# Nanobody variants against a phosphoesterase

Target phosphoesterase (possibly a single domain): MWLILSDTHDNMEVLKKVEELVSEKNIEKIFHCGDFVAPFTLGRLIKEGVDFYGVFGNNDGEVLLLDKRSGGRIKKPPISLEVDGLRIAMMHEPVLLDAIVRSQEFDLVLYGHTHKVDVRKEGKTLVVNPGEACGYLSGRSTVYLFDPRTREGELLEL

Starting nanobody, numbered sequentially like the target: QVQLVESGGGLVQAGGSLRLSCAASGLTFSDYSLGWFRQAPGKEREFVAAIRWYGSTDYADSVKGRFTISRDNSKNTQYLQMNSLKPEDTAVYYCAAVQAGFPIREMKNGYWGQGTQVTVSS

Modelled complex:
Amino acid sequence: MWLILSDTHDNMEVLKKVEELVSEKNIEKIFHCGDFVAPFTLGRLIKEGVDFYGVFGNNDGEVLLLDKRSGGRIKKPPISLEVDGLRIAMMHEPVLLDAIVRSQEFDLVLYGHTHKVDVRKEGKTLVVNPGEACGYLSGRSTVYLFDPRTREGELLEL
Amino acid sequence: QVQLVESGGGLVQAGGSLRLSCAASGLTFSDYSLGWFRQAPGKEREFVAAIRWYGSTDYADSVKGRFTISRDNSKNTQYLQMNSLKPEDTAVYYCAAVQAGFPIREMKNGYWGQGTQVTVSS
């Protein structure tokens, strides 16, 4: 199981719930699409035995500390990855999103920023915005719990 | 307006076969994971089979090896071939669809057909 989340914005209450979810669901990998904000939030996201993939969001001002404390696991978007045979593009702001999706070079395209859930298929590509984990704008804290074997995910409200 | 319409149900003797069909309007099946569920009298609706948007199939243990799900995206239709039918397969069978990326077994944010009766006599 993979956890896909974004826009945590220092919400420590939500991060405690994320920590519990990671243990309870035996999460193997976390993909965070940006806007962590404070480096002290990483202690609840980066866990031993769990792979972590992140990109910086537009509100991530402490880039040097986030980079250091993540051990370089948070990158300048956009990035391209290959993970368990899936080709993944990650970004925060959906810049050139339609062009990247239309290329059909990716199995997953992950983004954040809008604080709105977006789960859809275009050709072979699944596009995912997990919504906002923080819940500050929509009133709903959401994450996307993804199974890479079935390529299905559950939108969980925290 | 989304509509899923099942056909092919009926009465069949134990050991017999039926083929269920489900045609859709108002959505394009190629963008969906598809499935079949069933509900026997006095029981909760249960998962039977799925064919996912990228082509993988999944079956309940009770039907594995006897039932086969398939799809024809050019006809916007899915099928359930039911072989070696048993009296315990008697139920209303429901066509199901969810957008790619959502889980077919949970049917959260999905569409249902109205169901077709399958009755297996001993």
């Amino acid at each position: 199981m993979w956890l896909i989340l974004s826009d945590t914005h220092d919400n420590m209450e939500v991060l405690k719930k994320v920590e519990e979810l990671v243990s309870e669901k035996n999460i193997e990998k976390i993909f965070h699409c940006g806007d962590f904000v404070a480096p002290f939030t990483l202690g609840r996201l980066i866990k031993e035995g769990v792979d972590f993939y992140g990109v910086f969001g537009n509100n991530d001002g402490e880039v040097l500390l986030l980079d250091k404390r993540s051990g370089g696991r948070i990158k300048k978007p956009p990035i391209s990855l290959e993970v368990d045979g899936l080709r993944i593009a990650m970004m925060h702001e959906p810049v050139l999103l339609d062009a990247i999706v239309r290329s059909q070079e990716f199995d997953l395209v992950l983004y954040g920023h809008t604080h709105k859930v977006d789960v859809r298929k275009e050709g072979k590509t699944l596009v995912v915005n997990p919504g906002e984990a923080c819940g500050y704008l929509s009133g709903r804290s959401t994450v996307y719990l993804f199974d890479p074997r079935t390529r299905e995910g559950e939108l969980l409200e925290l | 307006q989304v509509q899923l319409v099942e056909s092919g149900g009926g009465l069949v003797q134990a050991g017999g076969s039926l083929r269920l069909s489900c045609a859709a309007s108002g959505l394009t099946f190629s963008d969906y994971s598809l499935g079949w569920f069933r509900q026997a009298p006095g029981k909760e609706r249960e998962f039977v089979a799925a064919i996912r948007w990228y082509g993988s199939t999944d079956y309940a243990d009770s039907v594995k090896g006897r039932f086969t799900i398939s799809r024809d995206n050019s006809k916007n239709t899915q099928y359930l071939q039911m072989n070696s039918l048993k009296p315990e397969d008697t139920a209303v069978y429901y066509c199901a669809a969810v957008q790619a990326g959502f889980p077919i077994r949970e049917m959260k944010n999905g569409y249902w057909g109205q169901g077709t009766q399958v009755t297996v006599s001993s």

All structures and binding outcomes here are computed rather than measured.

## I104L

Problem. Binder Ile104, in CDR3, hydrogen-bonds through its backbone to target Glu152. Which way does predicted affinity move with I104L?

Solution. Sharply downward, and no reliable complex is modelled. A backbone bond does not explain this sensitivity, but isoleucine's branching near the main chain may help shape the loop.

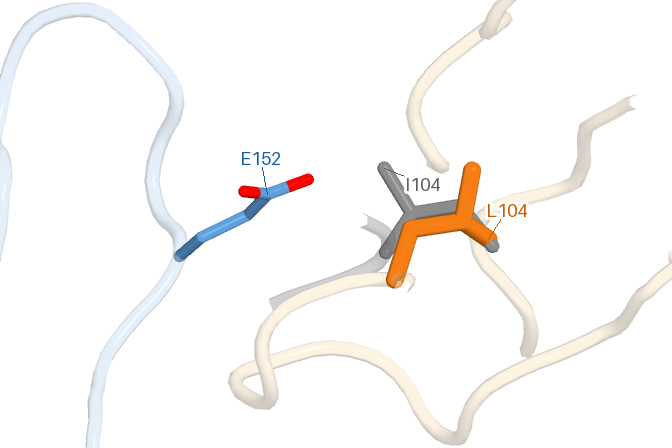
I104L near target Glu152, with the old side chain gray, the new one orange and target residues blue. Each close-up shows one of several predicted models, with close polar atoms joined by dashes; the text goes by what most predictions agree on, which may be fewer bonds.

## F102Y

Problem. Binder Phe102, in CDR3, rests against target Val119. How does F102Y compare in predicted affinity with the incumbent, the best design so far?

Solution. It matches closely, and the incumbent stays. Tyrosine keeps the Val119 contact, and its hydroxyl seems to add little.

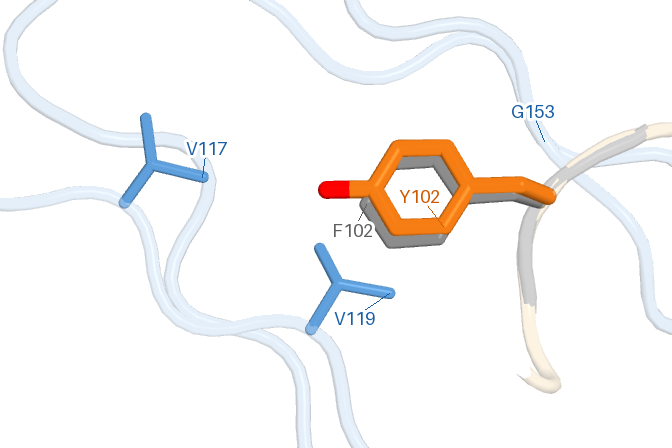
F102Y with target Val117, Val119 and Gly153.

## S33W/Y54H

Problem. Binder Ser33, in CDR1, grazes target Glu152. In CDR2, Tyr54 lies against target Thr150 and Arg151 and hydrogen-bonds to the backbone of Arg149 and Thr150. Does S33W/Y54H enhance predicted affinity?

Solution. No, it is greatly diminished, with no dependable pose. Tryptophan may crowd the interface, or histidine may miss tyrosine's bonds; the pair cannot be separated.

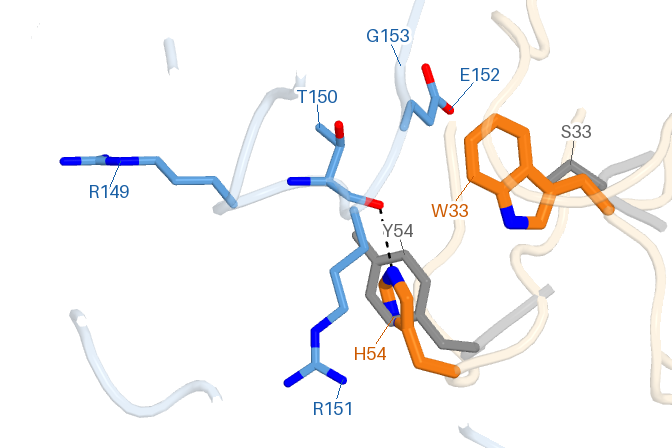
S33W/Y54H with target Arg149 through Gly153.

## G101M

Problem. The backbone of binder Gly101, in CDR3, hydrogen-bonds to target Tyr144 and the backbone of Gly153. Does G101M affect predicted binding?

Solution. It seems to: binding weakens greatly, and the placement becomes uncertain. Such a close backbone approach probably leaves no room for a side chain.

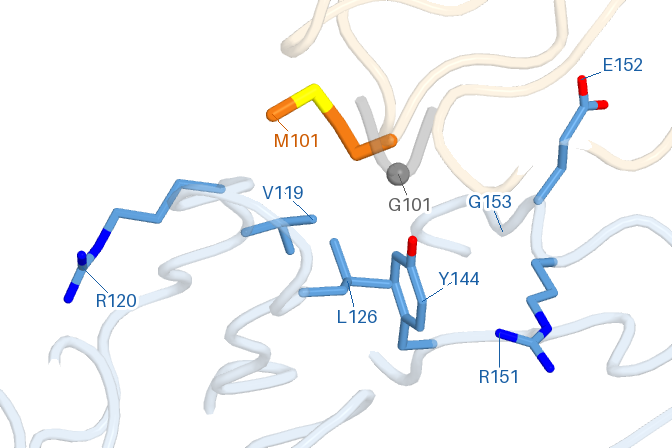
G101M amid target Val119, Leu126, Tyr144 and Gly153.

## G101Q

Problem. G101Q puts a polar side chain on the same binder glycine, beside target Tyr144 and Gly153. Would I regret ordering it, going by predicted binding?

Solution. Probably: binding gets far worse, without a credible pose. Polar glutamine fares like greasy methionine, suggesting a problem of space or backbone geometry.

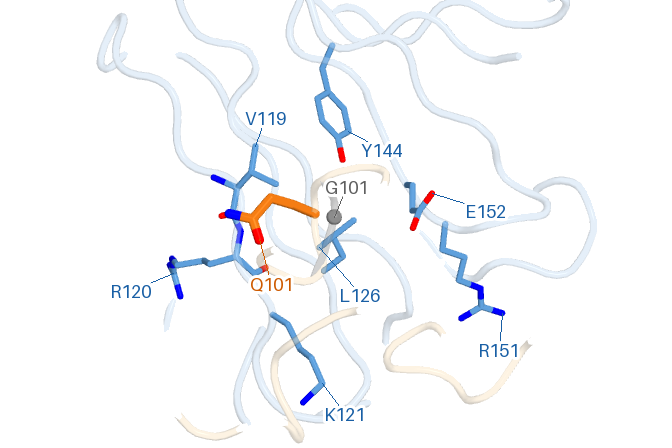
G101Q overlaid on the earlier pose, with target Val119, Leu126 and Tyr144.

## Y54D/G101V

Problem. Binder Tyr54 contacts target Arg149 through Arg151, while Gly101 bonds to target Tyr144 and Gly153. Where does Y54D/G101V take predicted affinity?

Solution. Far downward, with no settled pose. Losing the glycine could suffice, so this says little about aspartate at 54.

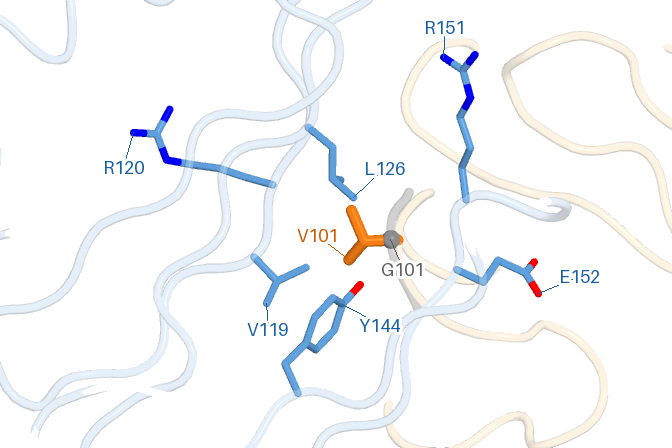
G101V overlaid on the earlier pose, with target Val119, Leu126 and Tyr144.

## R52W

Problem. Binder Arg52, in CDR2, presses against target Thr150 and Glu152 and forms a salt bridge with the latter. How does R52W compare with the incumbent in predicted affinity?

Solution. It falls far short, and its placement is unreliable. A bulky, neutral ring cannot pair with the glutamate's charge and may fit poorly too.

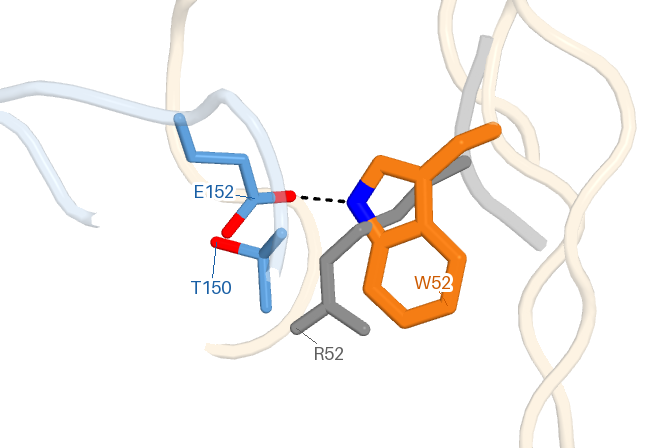
R52W beside target Thr150 and Glu152.

## F102V

Problem. The ring of binder Phe102 meets target Val119. Does F102V show enhanced predicted affinity?

Solution. No, it is much diminished, and no convincing complex emerges. Valine is hydrophobic too, but may be too short or too branched for this spot.

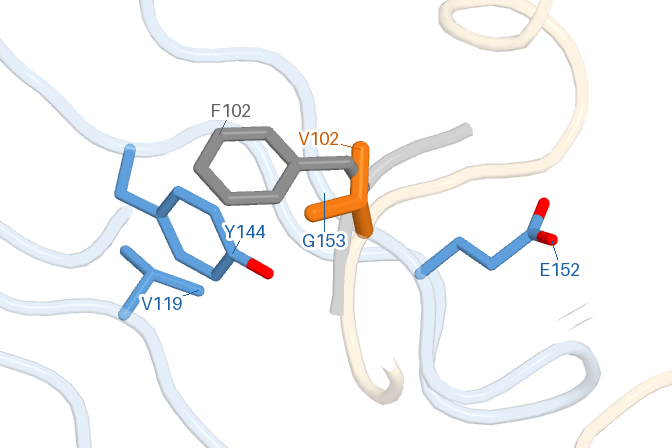
F102V overlaid on the earlier pose, with target Val119, Tyr144 and Gly153.

## W53Q/I104R

Problem. Binder Trp53, in CDR2, nestles against target Lys121, Lys124, Leu126 and Arg151, hydrogen-bonding to the Arg151 backbone. Binder Ile104 makes its backbone bond to target Glu152. Does W53Q/I104R affect predicted binding?

Solution. It seems to: binding weakens severely, leaving no trustworthy pose. Glutamine lacks the broad ring that suits leucine and the carbon stems of lysine and arginine, but replacing Ile104 could also be responsible.

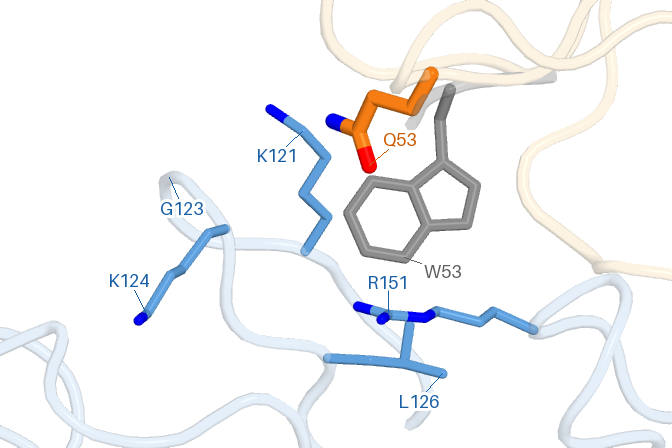
W53Q overlaid on the earlier pose, with target Lys121, Lys124, Leu126 and Arg151.

## F102Q

Problem. F102Q puts a flexible amide in place of the binder ring touching target Val119. Would the binding prediction make me regret ordering it?

Solution. No, predicted binding improves, and this variant becomes the incumbent. Gln102 only brushes target Glu152 and Gly153, while binder Pro103 and Glu106 now sit by Glu152, the latter with a like charge. Hydrogen bonds to target Tyr144, Arg149 and Arg151 disappear. These contacts do not explain the gain.

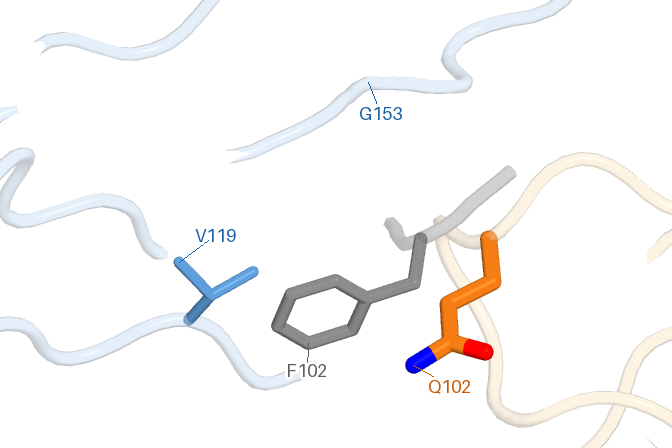
F102Q with target Val119 and Gly153.

## P103F/E106R

Problem. In CDR3, binder Pro103 rests on target Glu152, and binder Glu106 lies near that same acid. Which way does predicted affinity move with P103F/E106R?

Solution. Upward, and both mutations join Gln102 in the incumbent. Phe103 spreads across target Asp147, Glu152, Gly153 and Glu154, while Arg106 forms a salt bridge with Glu154. Broader packing and attraction in place of repulsion plausibly help, though neither is isolated.

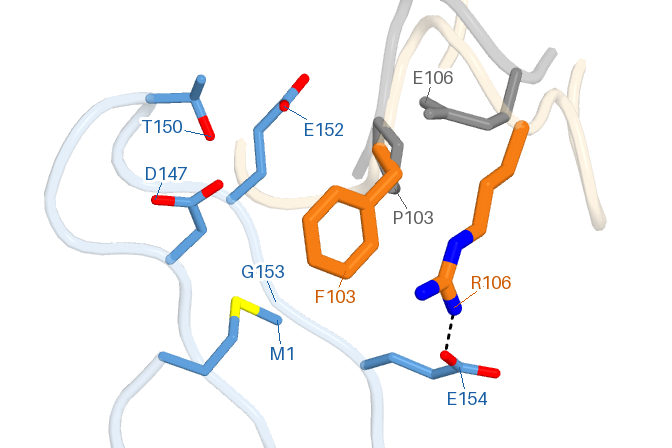
P103F/E106R with target Asp147 and Glu152 through Glu154.

## G101L/Q102E

Problem. Binder Gly101 pairs backbones with target Gly153, and Gln102 lightly touches target Glu152 and Gly153. How does G101L/Q102E compare with the incumbent in predicted affinity?

Solution. It falls far short, with no secure pose. Glycine's loss is again a suspect, and the new acid may also be repelled by this acidic patch.

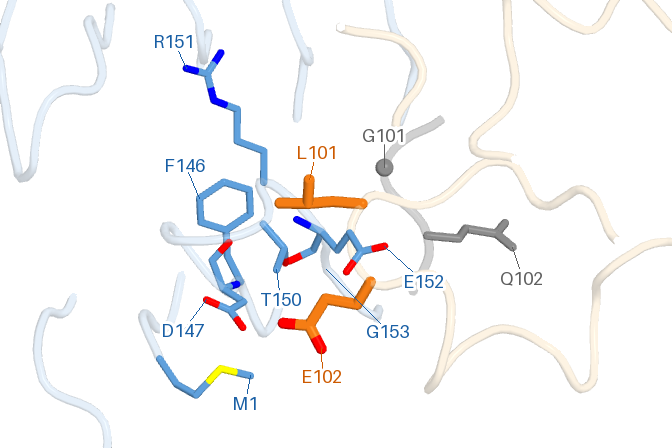
G101L/Q102E overlaid on the earlier pose, with target Asp147, Glu152 and Gly153.

## F103R/M107I

Problem. Binder Phe103 covers target Asp147 and Glu152 through Glu154, whereas Met107, also in CDR3, has no persistent target contact. Does F103R/M107I enhance predicted affinity?

Solution. No, it is sharply diminished, and the pose is unresolved. Despite the nearby acids, this site may prefer a flat ring to a positive charge, although Ile107 could instead disturb the loop.

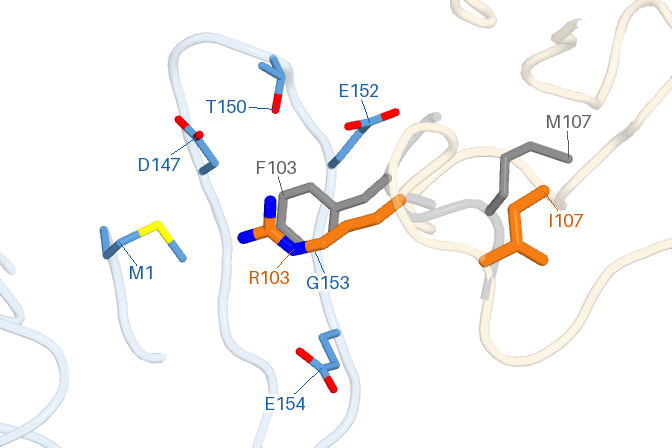
F103R/M107I with target Asp147 and Glu152 through Glu154.

## R52Y

Problem. Binder Arg52 contacts target Thr150 and pairs with the charge of Glu152. Does R52Y affect predicted binding?

Solution. It seems to: binding weakens. Tyrosine still touches both residues but forms no salt bridge. Hydrogen bonds to target Tyr144, Arg149 and Arg151 return, while one to Thr150 and binder Asp31's packing against target Lys121 go. Together with R52W, this suggests that the charge matters.

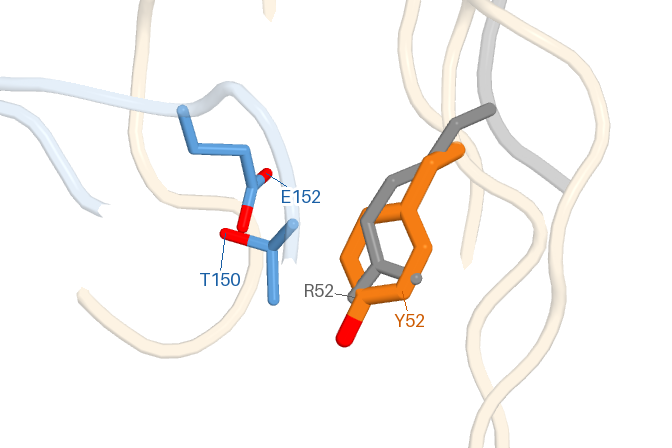
R52Y beside target Thr150 and Glu152.

## I104L/K108E

Problem. Binder Ile104 bonds through its backbone to target Glu152, and Lys108, in CDR3, now forms a salt bridge with target Glu154. Would I regret ordering I104L/K108E, judging by predicted binding?

Solution. Probably: binding gets far worse. Leu104 keeps the backbone bond and neighbors gain bonds to target Tyr144 and Gly153, but Glu108 has no lasting target contact. Charge reversal may hurt, yet I104L was already damaging alone.

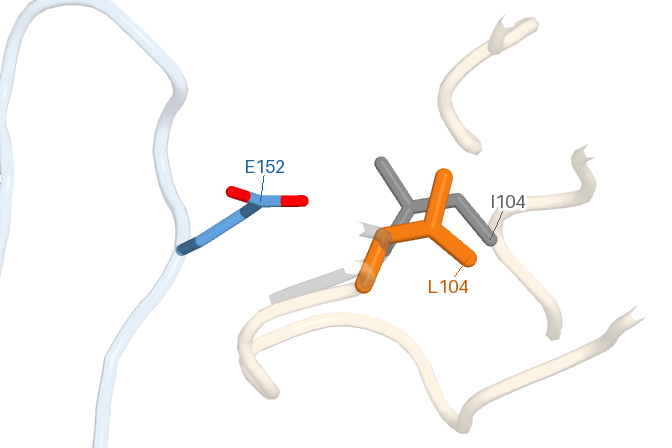
I104L beside target Glu152.

## Q102W

Problem. Binder Gln102 makes only glancing contact with target Glu152 and Gly153. Where does Q102W take predicted affinity?

Solution. Upward, giving a new incumbent. Trp102 lies against target Val119, Tyr144, Glu154 and Leu155, probably gaining from covering this largely hydrophobic patch. Binder Trp53 and Gly101 regain bonds to target Arg151 and Tyr144, and Phe103 reaches target Met1. The gain comes despite losing Lys108's salt bridge, Asp31's packing on target Lys121 and Tyr54's bond to target Thr150.

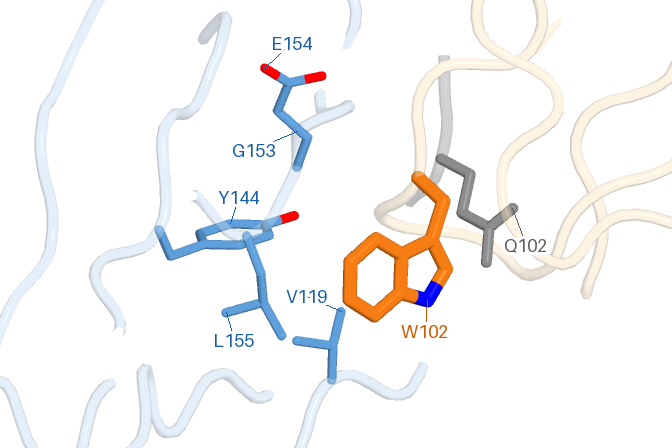
Q102W with target Val119, Tyr144, Glu154 and Leu155.

## Y54T/F103A

Problem. Binder Tyr54 now touches and hydrogen-bonds to target Arg151. Binder Phe103 spans target Met1, Asp147 and Glu152 through Glu154, pairing backbones with Gly153. How does Y54T/F103A compare with the incumbent in predicted affinity?

Solution. It falls short. Thr54 touches Arg151 without the hydrogen bond, and Ala103 keeps only the backbone pairing. Binder Arg106 settles against Glu154, but apparently cannot make up for these losses. Either mutation could be responsible.

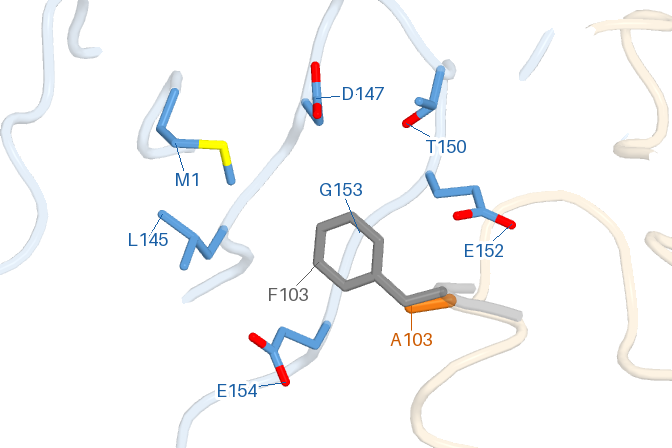
F103A with target Met1, Asp147 and Glu152 through Glu154.

## Y54Q/W102Y

Problem. Binder Tyr54 engages target Arg151, while Trp102 covers target Val119, Tyr144, Glu154 and Leu155. Does Y54Q/W102Y enhance predicted affinity over the incumbent?

Solution. Yes, and both mutations are kept. Gln54 hydrogen-bonds to the target Thr150 backbone and lies along Thr150 and Arg151. The smaller Tyr102 retains Val119 and Leu155. Glutamine's amide may suit that exposed backbone, but the credit cannot be divided.

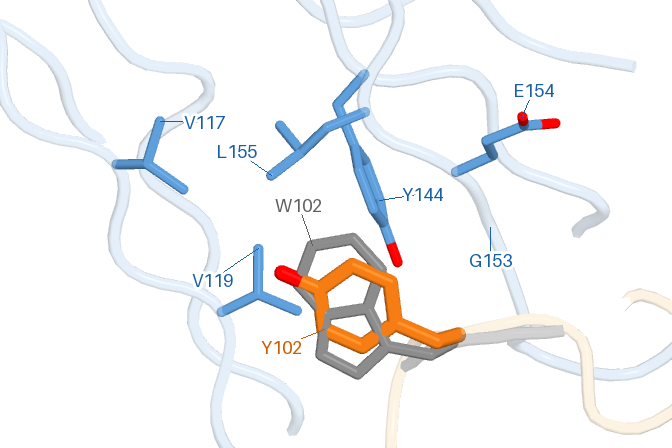
W102Y with target Val119, Tyr144, Glu154 and Leu155.

## What the predictions favor

The best design carries Y54Q/F102Y/P103F/E106R. Its modelled interface is confident, and its predicted binding far exceeds that of the start.

Final sequence: QVQLVESGGGLVQAGGSLRLSCAASGLTFSDYSLGWFRQAPGKEREFVAAIRWQGSTDYADSVKGRFTISRDNSKNTQYLQMNSLKPEDTAVYYCAAVQAGYFIRRMKNGYWGQGTQVTVSS

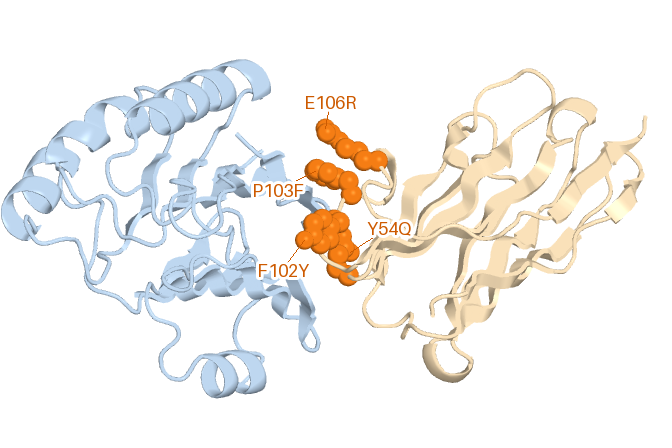
The final complex, with the target pale blue, the binder pale orange and side chains differing from the start as orange spheres.

The predictions favor a CDR3 whose backbone lies close against target Glu152 and Gly153. Binder Gly101 and Ile104 are best left alone, since every variant replacing either fares far worse. Position 102 does well with tyrosine or tryptophan against target Val119 and Leu155, although glutamine also serves. Phe103 covers the neighboring surface, and positive charges at binder 106 and 108 complement target Glu154.

In CDR2, the favored arrangement is Arg52 paired with target Glu152, Trp53 against target Leu126 and the surrounding basic side chains, and a hydrogen-bonding residue such as Gln54 reaching the target Thr150 backbone. Binder Ser30, Asp31 and Ala100 hold target Lys121, though none is varied here.

The clearest things to avoid are a side chain at binder 101, leucine at 104, valine at 102 and aromatic replacements for Arg52. Acids facing target Glu152 and Glu154, and removal of the rings at binder 53 or 103, also look unfavorable, but that evidence comes only from paired mutations.